Nanobody variants against a Veillonella DUF1292 protein

The target was a DUF1292 domain-containing protein from Veillonella: MATDAILDFYDALDFEIIDFDGYDTLFVELLDDGTYATVSDDDGHMPDTLDTPIVFNVYDDTDSFQWSVSLNDSHQLQALLEEHTSTEDFLNALQMIRTENIENYQ

The starting binder was a nanobody of 117 residues: EVQLVESGGGLVQPGRSLTLSCAASGFTSSFNAAGWYRQAPGKQRELVAAIAGTETRYADSVKGRFTISRDNAKNSIYLQMNSLRPEDTALYYCAADIYDYGLKFYWGQGTQVTVSS

Predicted starting complex, target first:
Amino acid sequence: MATDAILDFYDALDFEIIDFDGYDTLFVELLDDGTYATVSDDDGHMPDTLDTPIVFNVYDDTDSFQWSVSLNDSHQLQALLEEHTSTEDFLNALQMIRTENIENYQ
Amino acid sequence: EVQLVESGGGLVQPGRSLTLSCAASGFTSSFNAAGWYRQAPGKQRELVAAIAGTETRYADSVKGRFTISRDNAKNSIYLQMNSLRPEDTALYYCAADIYDYGLKFYWGQGTQVTVSS
Repeated sequence: MATDAILDFYDALDFEIIDFDGYDTLFVELLDDGTYATVSDDDGHMPDTLDTPIVFNVYDDTDSFQWSVSLNDSHQLQALLEEHTSTEDFLNALQMIRTENIENYQ
Repeated sequence: EVQLVESGGGLVQPGRSLTLSCAASGFTSSFNAAGWYRQAPGKQRELVAAIAGTETRYADSVKGRFTISRDNAKNSIYLQMNSLRPEDTALYYCAADIYDYGLKFYWGQGTQVTVSS
């Protein structure tokens, strides 16, 4: 069960909680073509806190996985959404982080 | 479980080419993002090239000579190394994050590239 803090935070970012095969999942539509995203922790579960590292997972309209990006926490996601004026710019910023994550792994 | 396995290293003369390969083994379906790193003796490990979707990045020292690519059908990542120089001598590592309901990061064991006259 997600905490009220998690629910309030993601509701303000227009995420919904959906039931996917018995699991509560943070969900948002990204594009009019049925492209959507989910947010989870590293193991695919609802994040426990806003400081928990998260994964942003992108799927197409047939529920096929497209790509993912690890973020430091929910606050980083919020900052990216606030910094970018369009979904396209936001998704491009995530792609840059995706590449940077590989560059910086120790 | 998941392992990244590099191949294609060896001893070559300056000016020659090599292709490195990195294949995932295990129950994963595909790479999310991947890169090649290298480490020469006594030096820090450095990024050589990275690929995520269609986006690629290269270290300045290899730009124009090396090309990273991905073959989704073979679940493999490649590094084409042209115009090799002695300073390219290093142990080359594949690294990737791989989607399997969560997202996990993995390193390969490395493949040696030695460039000498």

The site on the target combined a helix carrying Arg98, Thr99, Ile102 and Glu103, strands carrying Val55, Tyr59 and Ser68, and loops around Asp42, Phe65 and Tyr105. The nanobody met it with its three binding loops, CDR1, CDR2 and CDR3, and with part of its framework. Residues are numbered sequentially along each chain, with no antibody numbering scheme. Every structure here was modeled, and every binding outcome was predicted from those models rather than measured. Each trial was compared with the current lead, initially the starting design.

Trial 1. Ala52→Val, in CDR2, scored far below the starting design. The alanine had rested against Arg98 and Thr99 on the target helix, and with valine no reliable binding pose emerged. A branched side chain may have been hard to accommodate in this version of the interface.

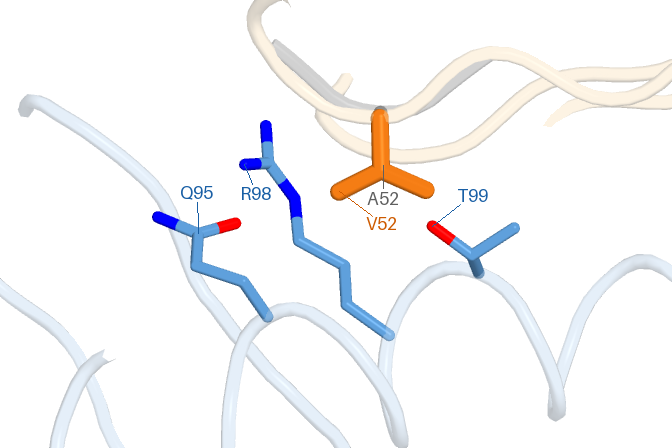
Ala52→Val is overlaid on the earlier pose, with the old side chain in gray, the new in orange, and target Gln95, Arg98 and Thr99 in blue. Dashes in these pictures mark polar contacts in a single prediction; the text counts only contacts that most of the models share.

Trial 2. Asn32→Ser, in CDR1, came out far behind in the prediction. The asparagine had lain against target Ser68 and hydrogen-bonded to its backbone, while also bonding to target Arg98. The variant's placement was uncertain, but serine was plausibly too short to link strand and helix in the same way.

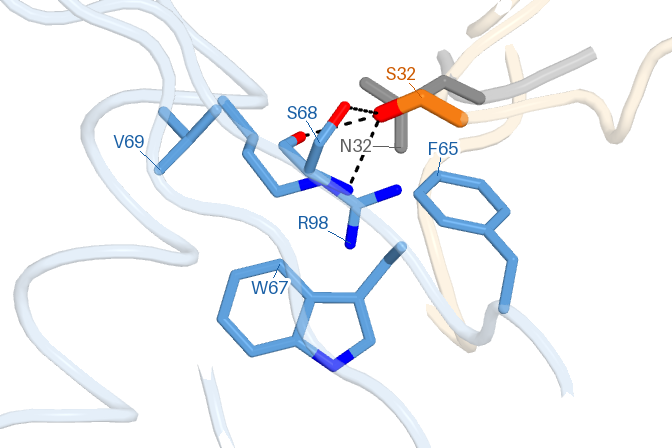
Asn32→Ser is shown with target Trp67, Ser68 and Arg98.

Trial 3. Together, Asn32→Trp and Ala52→Leu were expected to reduce affinity sharply. Both added bulk near target Arg98, and tryptophan also removed the amide suited to bonding with target Ser68. The model settled on no convincing complex, and the loss could not be divided between the substitutions.

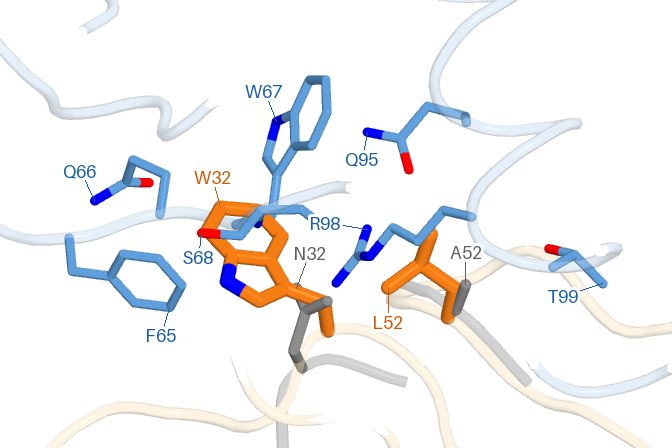
Asn32→Trp and Ala52→Leu are laid onto the earlier pose beside target Ser68, Arg98 and Thr99.

Trial 4. With Ala50→Ile in CDR2, the design scored far below the current lead. Alanine's methyl group had touched target Ile102. Isoleucine was chemically a reasonable partner for that hydrophobic residue, yet it gave no dependable pose, which suggested that space was limited.

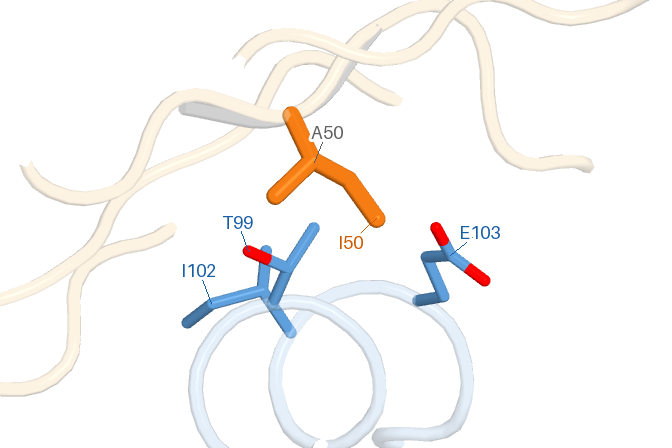
Ala50→Ile is superimposed on the earlier pose near target Thr99, Ile102 and Glu103.

Trial 5. Gly53→Glu, also in CDR2, fell far behind in the prediction. Glycine had only grazed target Arg98, and although glutamate can pair with arginine, no trustworthy complex resulted. So faint a contact did not explain the loss; perhaps the loop needed glycine's small size or backbone freedom.

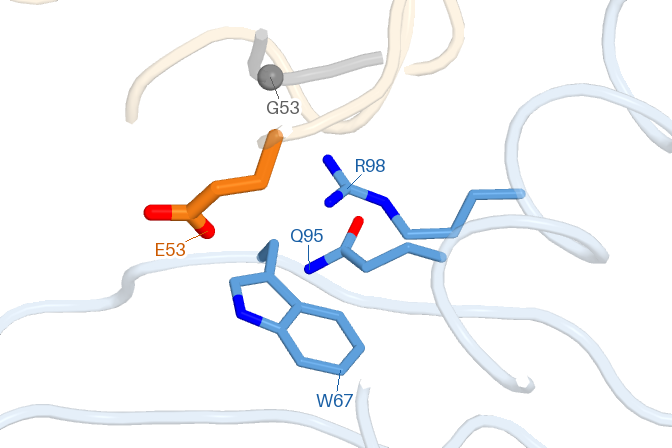
Gly53→Glu appears beside target Trp67, Gln95 and Arg98.

Trial 6. Asn32→Gln combined with Phe105→Glu, in CDR3, scored far below the current lead. Glutamine lengthened the side chain that had reached target Ser68 and Arg98, while glutamate put a charge where a ring had covered target Ile102 and Tyr105. Either could have been costly, and the pose was left unresolved.

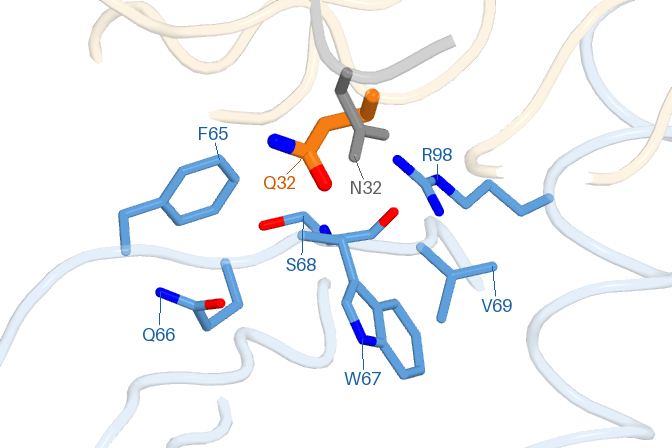
Asn32→Gln is overlaid on the earlier pose among target Trp67, Ser68 and Arg98.

Trial 7. A large drop in affinity was predicted for Asn32→Asp. Aspartate nearly matches asparagine in shape, but its charged side chain cannot donate a hydrogen bond. Although the variant could not be placed reliably, the result suggested that donating to the backbone of target Ser68 mattered more than offering a negative charge to target Arg98.

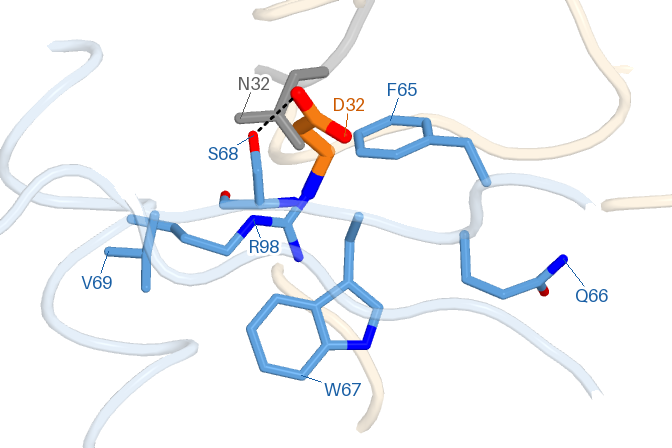
Asn32→Asp is drawn with target Phe65, Ser68 and Arg98.

Trial 8. Asn32→Ser with Leu103→Val came out far behind in the prediction. In CDR3, the leucine had nestled against target Val55, Ser68 and Val69, with its backbone bonded to that of target Asp42. Valine offered less reach, and no clear pose formed. Its own effect remained unknown, since the serine had already done badly alone.

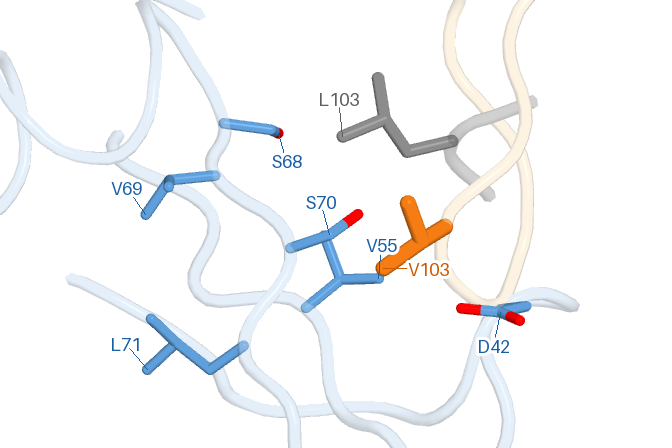
Leu103→Val is laid onto the earlier pose near target Asp42, Val55, Ser68 and Val69.

Trial 9. Arg57→Gln and Phe105→Leu together scored far below the current lead. The CDR2 arginine had leaned on target Thr99 and formed salt bridges with target Glu100 and Glu103, which neutral glutamine could not reproduce. Leucine meanwhile offered less surface to target Ile102 and Tyr105. Lost charge pairing was a plausible cause, but the pose was uncertain and the effects were not separated.

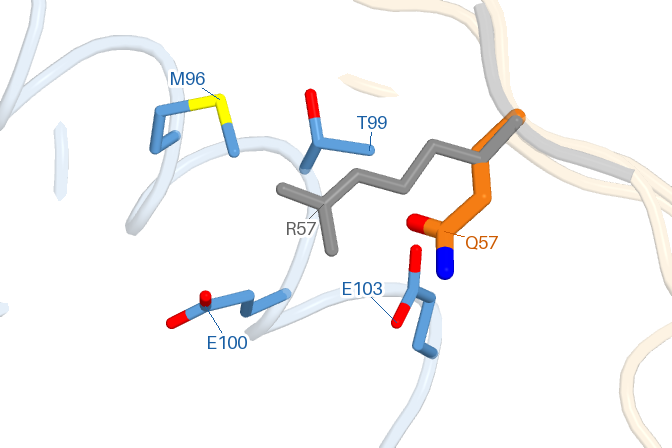
Arg57→Gln is superimposed on the earlier pose beside target Thr99, Glu100 and Glu103.

Trial 10. Leu103→Lys was expected to reduce affinity. It brought a charged group to the spot where leucine had covered target Val55, Ser68 and Val69, and the model found no secure arrangement. This largely nonpolar patch probably offered little compensation for taking a lysine out of water.

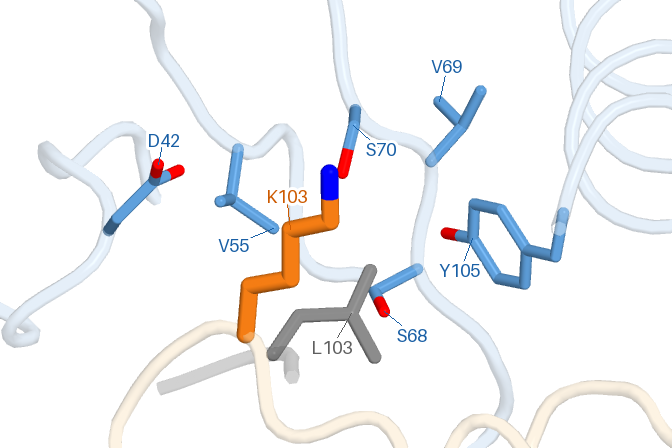
Leu103→Lys is shown with target Asp42, Val55, Ser68 and Val69.

Trial 11. Pairing Asn32→Ser with Arg57→Gln left the design far behind in the prediction. The pair removed both the amide facing target Ser68 and Arg98 and the charge facing target Glu100 and Glu103. As with the serine alone, no credible pose emerged, so the trial said little about the glutamine.

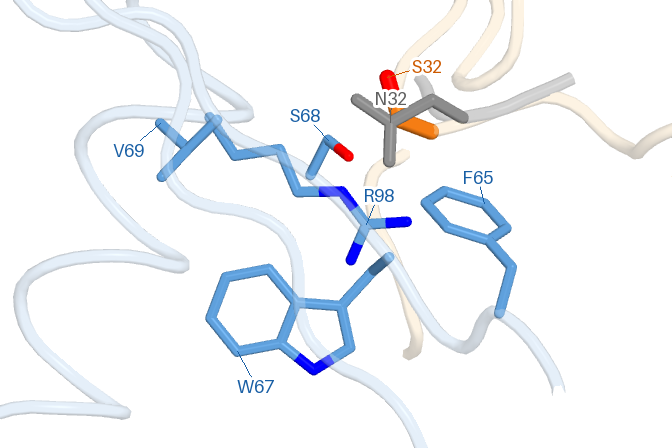
Asn32→Ser is overlaid on the earlier pose with target Trp67, Ser68 and Arg98.

Trial 12. Ala52→Ser scored far below the current lead, which was still the starting design. Serine added only a hydroxyl where alanine had met target Arg98 and Thr99, yet the binder's placement became unreliable. A polar group may have been unwelcome in this close contact.

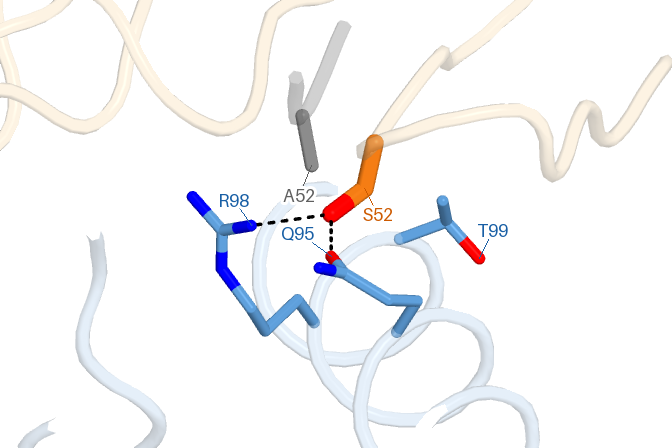
Ala52→Ser appears next to target Gln95, Arg98 and Thr99.

Trial 13. Phe31→Ile in CDR1 and Tyr101→Gly in CDR3 came out ahead in the prediction, and both were carried forward. Binder position 31 had no steady contact with the target before or after. The tyrosine had rested on target Gly44, whereas glycine only brushed target Asp43 and Gly44. The contacts did not explain the gain; the loops may have settled more comfortably, but neither substitution could be credited alone.

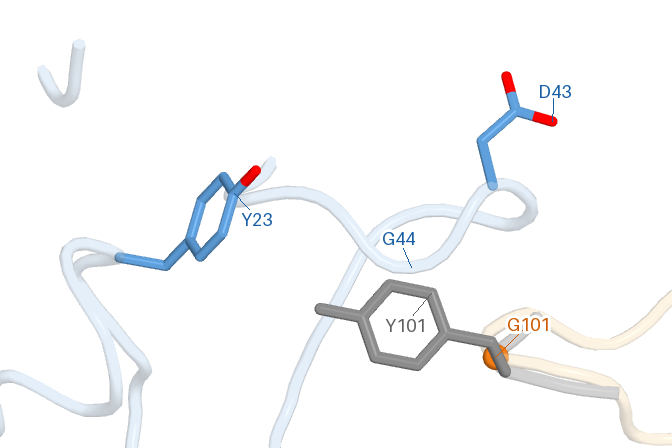
Tyr101→Gly is drawn with target Tyr23, Asp43 and Gly44.

Trial 14. Phe105→Leu scored above the current lead and was kept. By this stage the phenylalanine lay against only target Tyr105. Leucine preserved that contact, and binder Ala95 now reached the same tyrosine, so the smaller hydrophobic side chain may have allowed a closer fit. This cast suspicion on Arg57→Gln in trial 9, although the surrounding sequence had also changed.

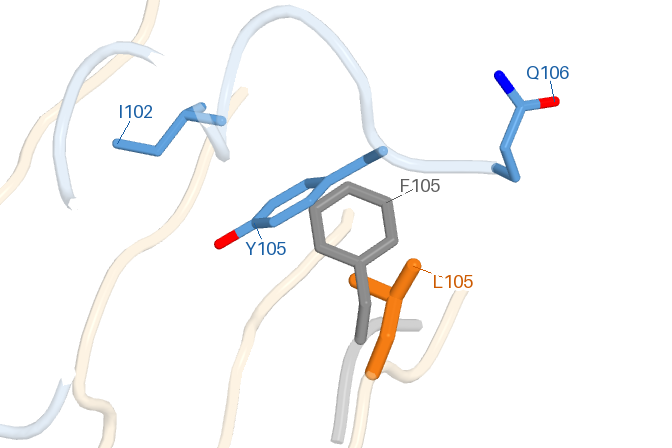
Phe105→Leu is shown beside target Ile102, Tyr105 and Gln106.

Trial 15. Ala52→Val was expected to enhance affinity this time, and it joined the current lead. Alanine had been touching only target Arg98; valine reached target Ile102 as well, while binder Ala33 lost its hold on that residue. The same substitution had scored far below the start in trial 1. The intervening changes had presumably shifted the fit enough to make room, a reminder that a substitution's effect depends on the rest of the design.

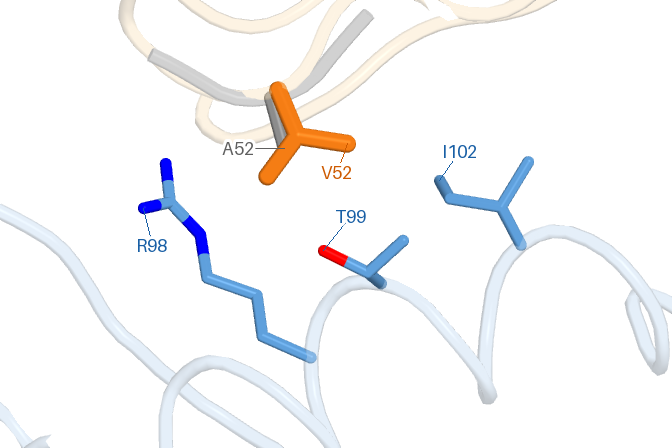
Ala52→Val appears with target Arg98, Thr99 and Ile102.

Trial 16. Arg57→Lys together with Asp97→Trp, in CDR3, came out far behind in the prediction. The binder adopted a different pose. Arginine had contacted target Thr99 and paired with Glu103, whereas lysine lay against target Met96 and paired with Glu100. Aspartate had hydrogen-bonded to target Tyr105; tryptophan still touched that ring, but also met target Arg98 and bonded to Thr99 instead. The new contacts apparently did not make up for the old arrangement, and either substitution could have driven the shift.

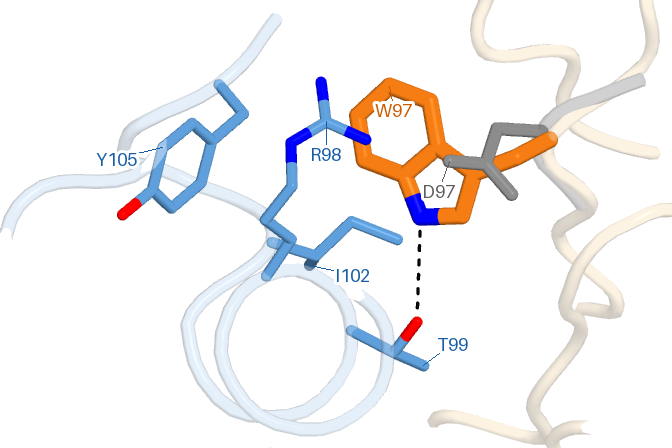
Asp97→Trp is shown near target Arg98, Thr99 and Tyr105, with the old binder laid onto the new pose.

Trial 17. With Ala33→Met in CDR1 and Ala96→Val in CDR3, the design scored far below the current lead. Both alanines had been at the edge of contact with target Tyr105, and Ala33 with target Ile102 too. The variant had no well-defined pose. One or both larger side chains may have crowded the interface or disturbed the nanobody's own packing.

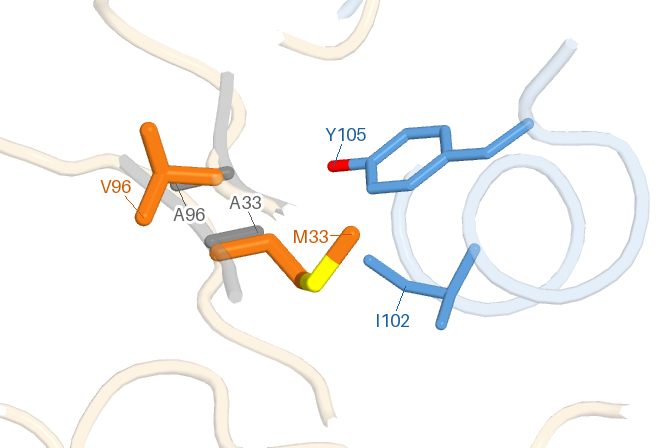
Ala33→Met and Ala96→Val are overlaid on the earlier pose beside target Ile102 and Tyr105.

Trial 18. Lys104→Arg, in CDR3, came out about level in the prediction and was not kept. Lysine had lain along target Asp42 and Asp43 and formed a salt bridge with the latter. Arginine retained the bridge without the packing, suggesting that positive charge mattered more here than exact shape.

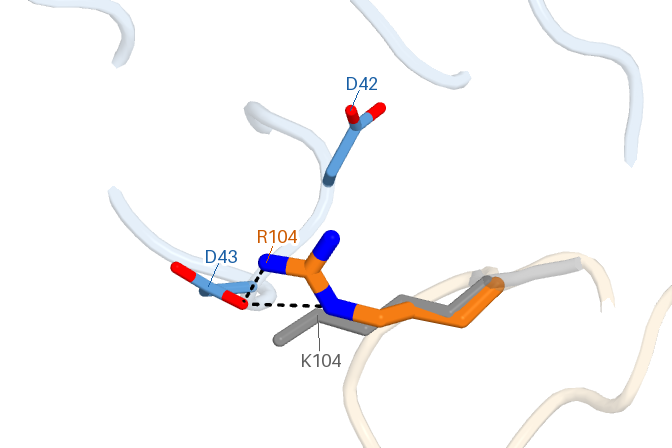
Lys104→Arg is drawn with target Asp42 and Asp43.

Trial 19. Ala50→Leu scored below the current lead. Leucine extended alanine's contact with target Ile102 to Thr99 and Glu103, and binder Ala33 regained its contact with Ile102. However, binder Val52 lost target Ile102, binder Ala95 lost target Tyr105, and the hydrogen bond from binder Asp97 to that tyrosine disappeared. Extra bulk seemed to add local contact at the expense of the wider fit, consistent with the isoleucine result in trial 4.

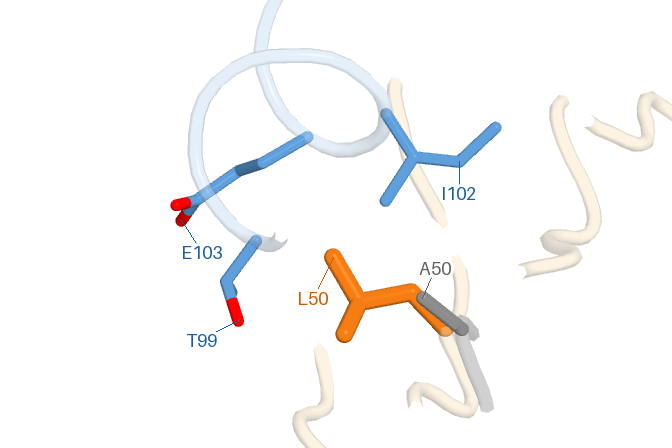
Ala50→Leu appears beside target Thr99, Ile102 and Glu103.

The best design in the series was the one from trial 15, carrying Phe31→Ile, Ala52→Val, Tyr101→Gly and Phe105→Leu. It scored far above the start, and its interface was modeled with confidence. Its sequence was: EVQLVESGGGLVQPGRSLTLSCAASGFTSSINAAGWYRQAPGKQRELVAAIVGTETRYADSVKGRFTISRDNAKNSIYLQMNSLRPEDTALYYCAADIYDGGLKLYWGQGTQVTVSS

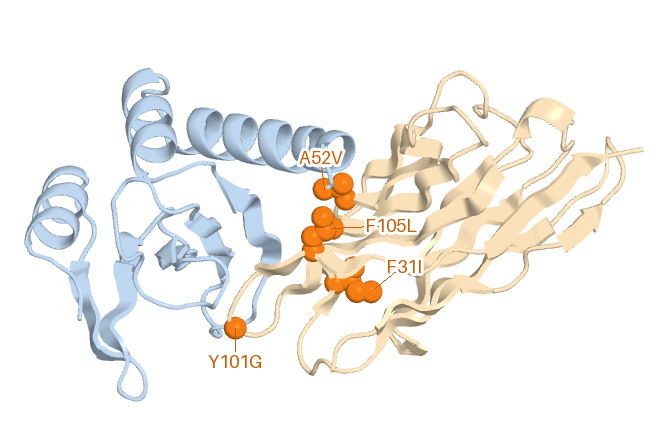
The whole final complex is shown with the target in pale blue, the binder in pale orange and the side chains that differ from the start as orange spheres.

The predictions favored a binder that held the target's strands, helix and loops together through closely fitted side chains. At binder position 32 they favored asparagine, bonded to target Ser68 and Arg98; every variant lacking it fell far behind. Along the helix they favored a small Ala50 against target Ile102 and a compact nonpolar residue at binder position 52, where valine helped only after other changes. Binder Arg57 supplied a positive partner for target Glu103, though it was never changed alone. Framework Tyr37 and Leu47 also met this helix, but went untested.

Around target Tyr105, the preferred design placed a hydrophobic Leu105 alongside Tyr37, Ala95, Trp107 and the hydrogen-bonding Asp97. Elsewhere in CDR3, the predictions favored nonpolar Leu103 against target Val55 and Ser68, and either lysine or arginine at position 104 opposite target Asp43. Binder Tyr99, never varied, bonded to target Tyr59 and rested on target Phe65. Binder Ile31 and Gly101 were favored as a pair despite making little or no contact.

The changes to avoid in the binder, by these predictions, were replacing Asn32, adding bulk at position 50 or at 33 and 96 together, and introducing serine at 52, glutamate at 53 or lysine at 103. A side chain that touched more of the target was not necessarily favored when contacts around target Tyr105 were lost in exchange.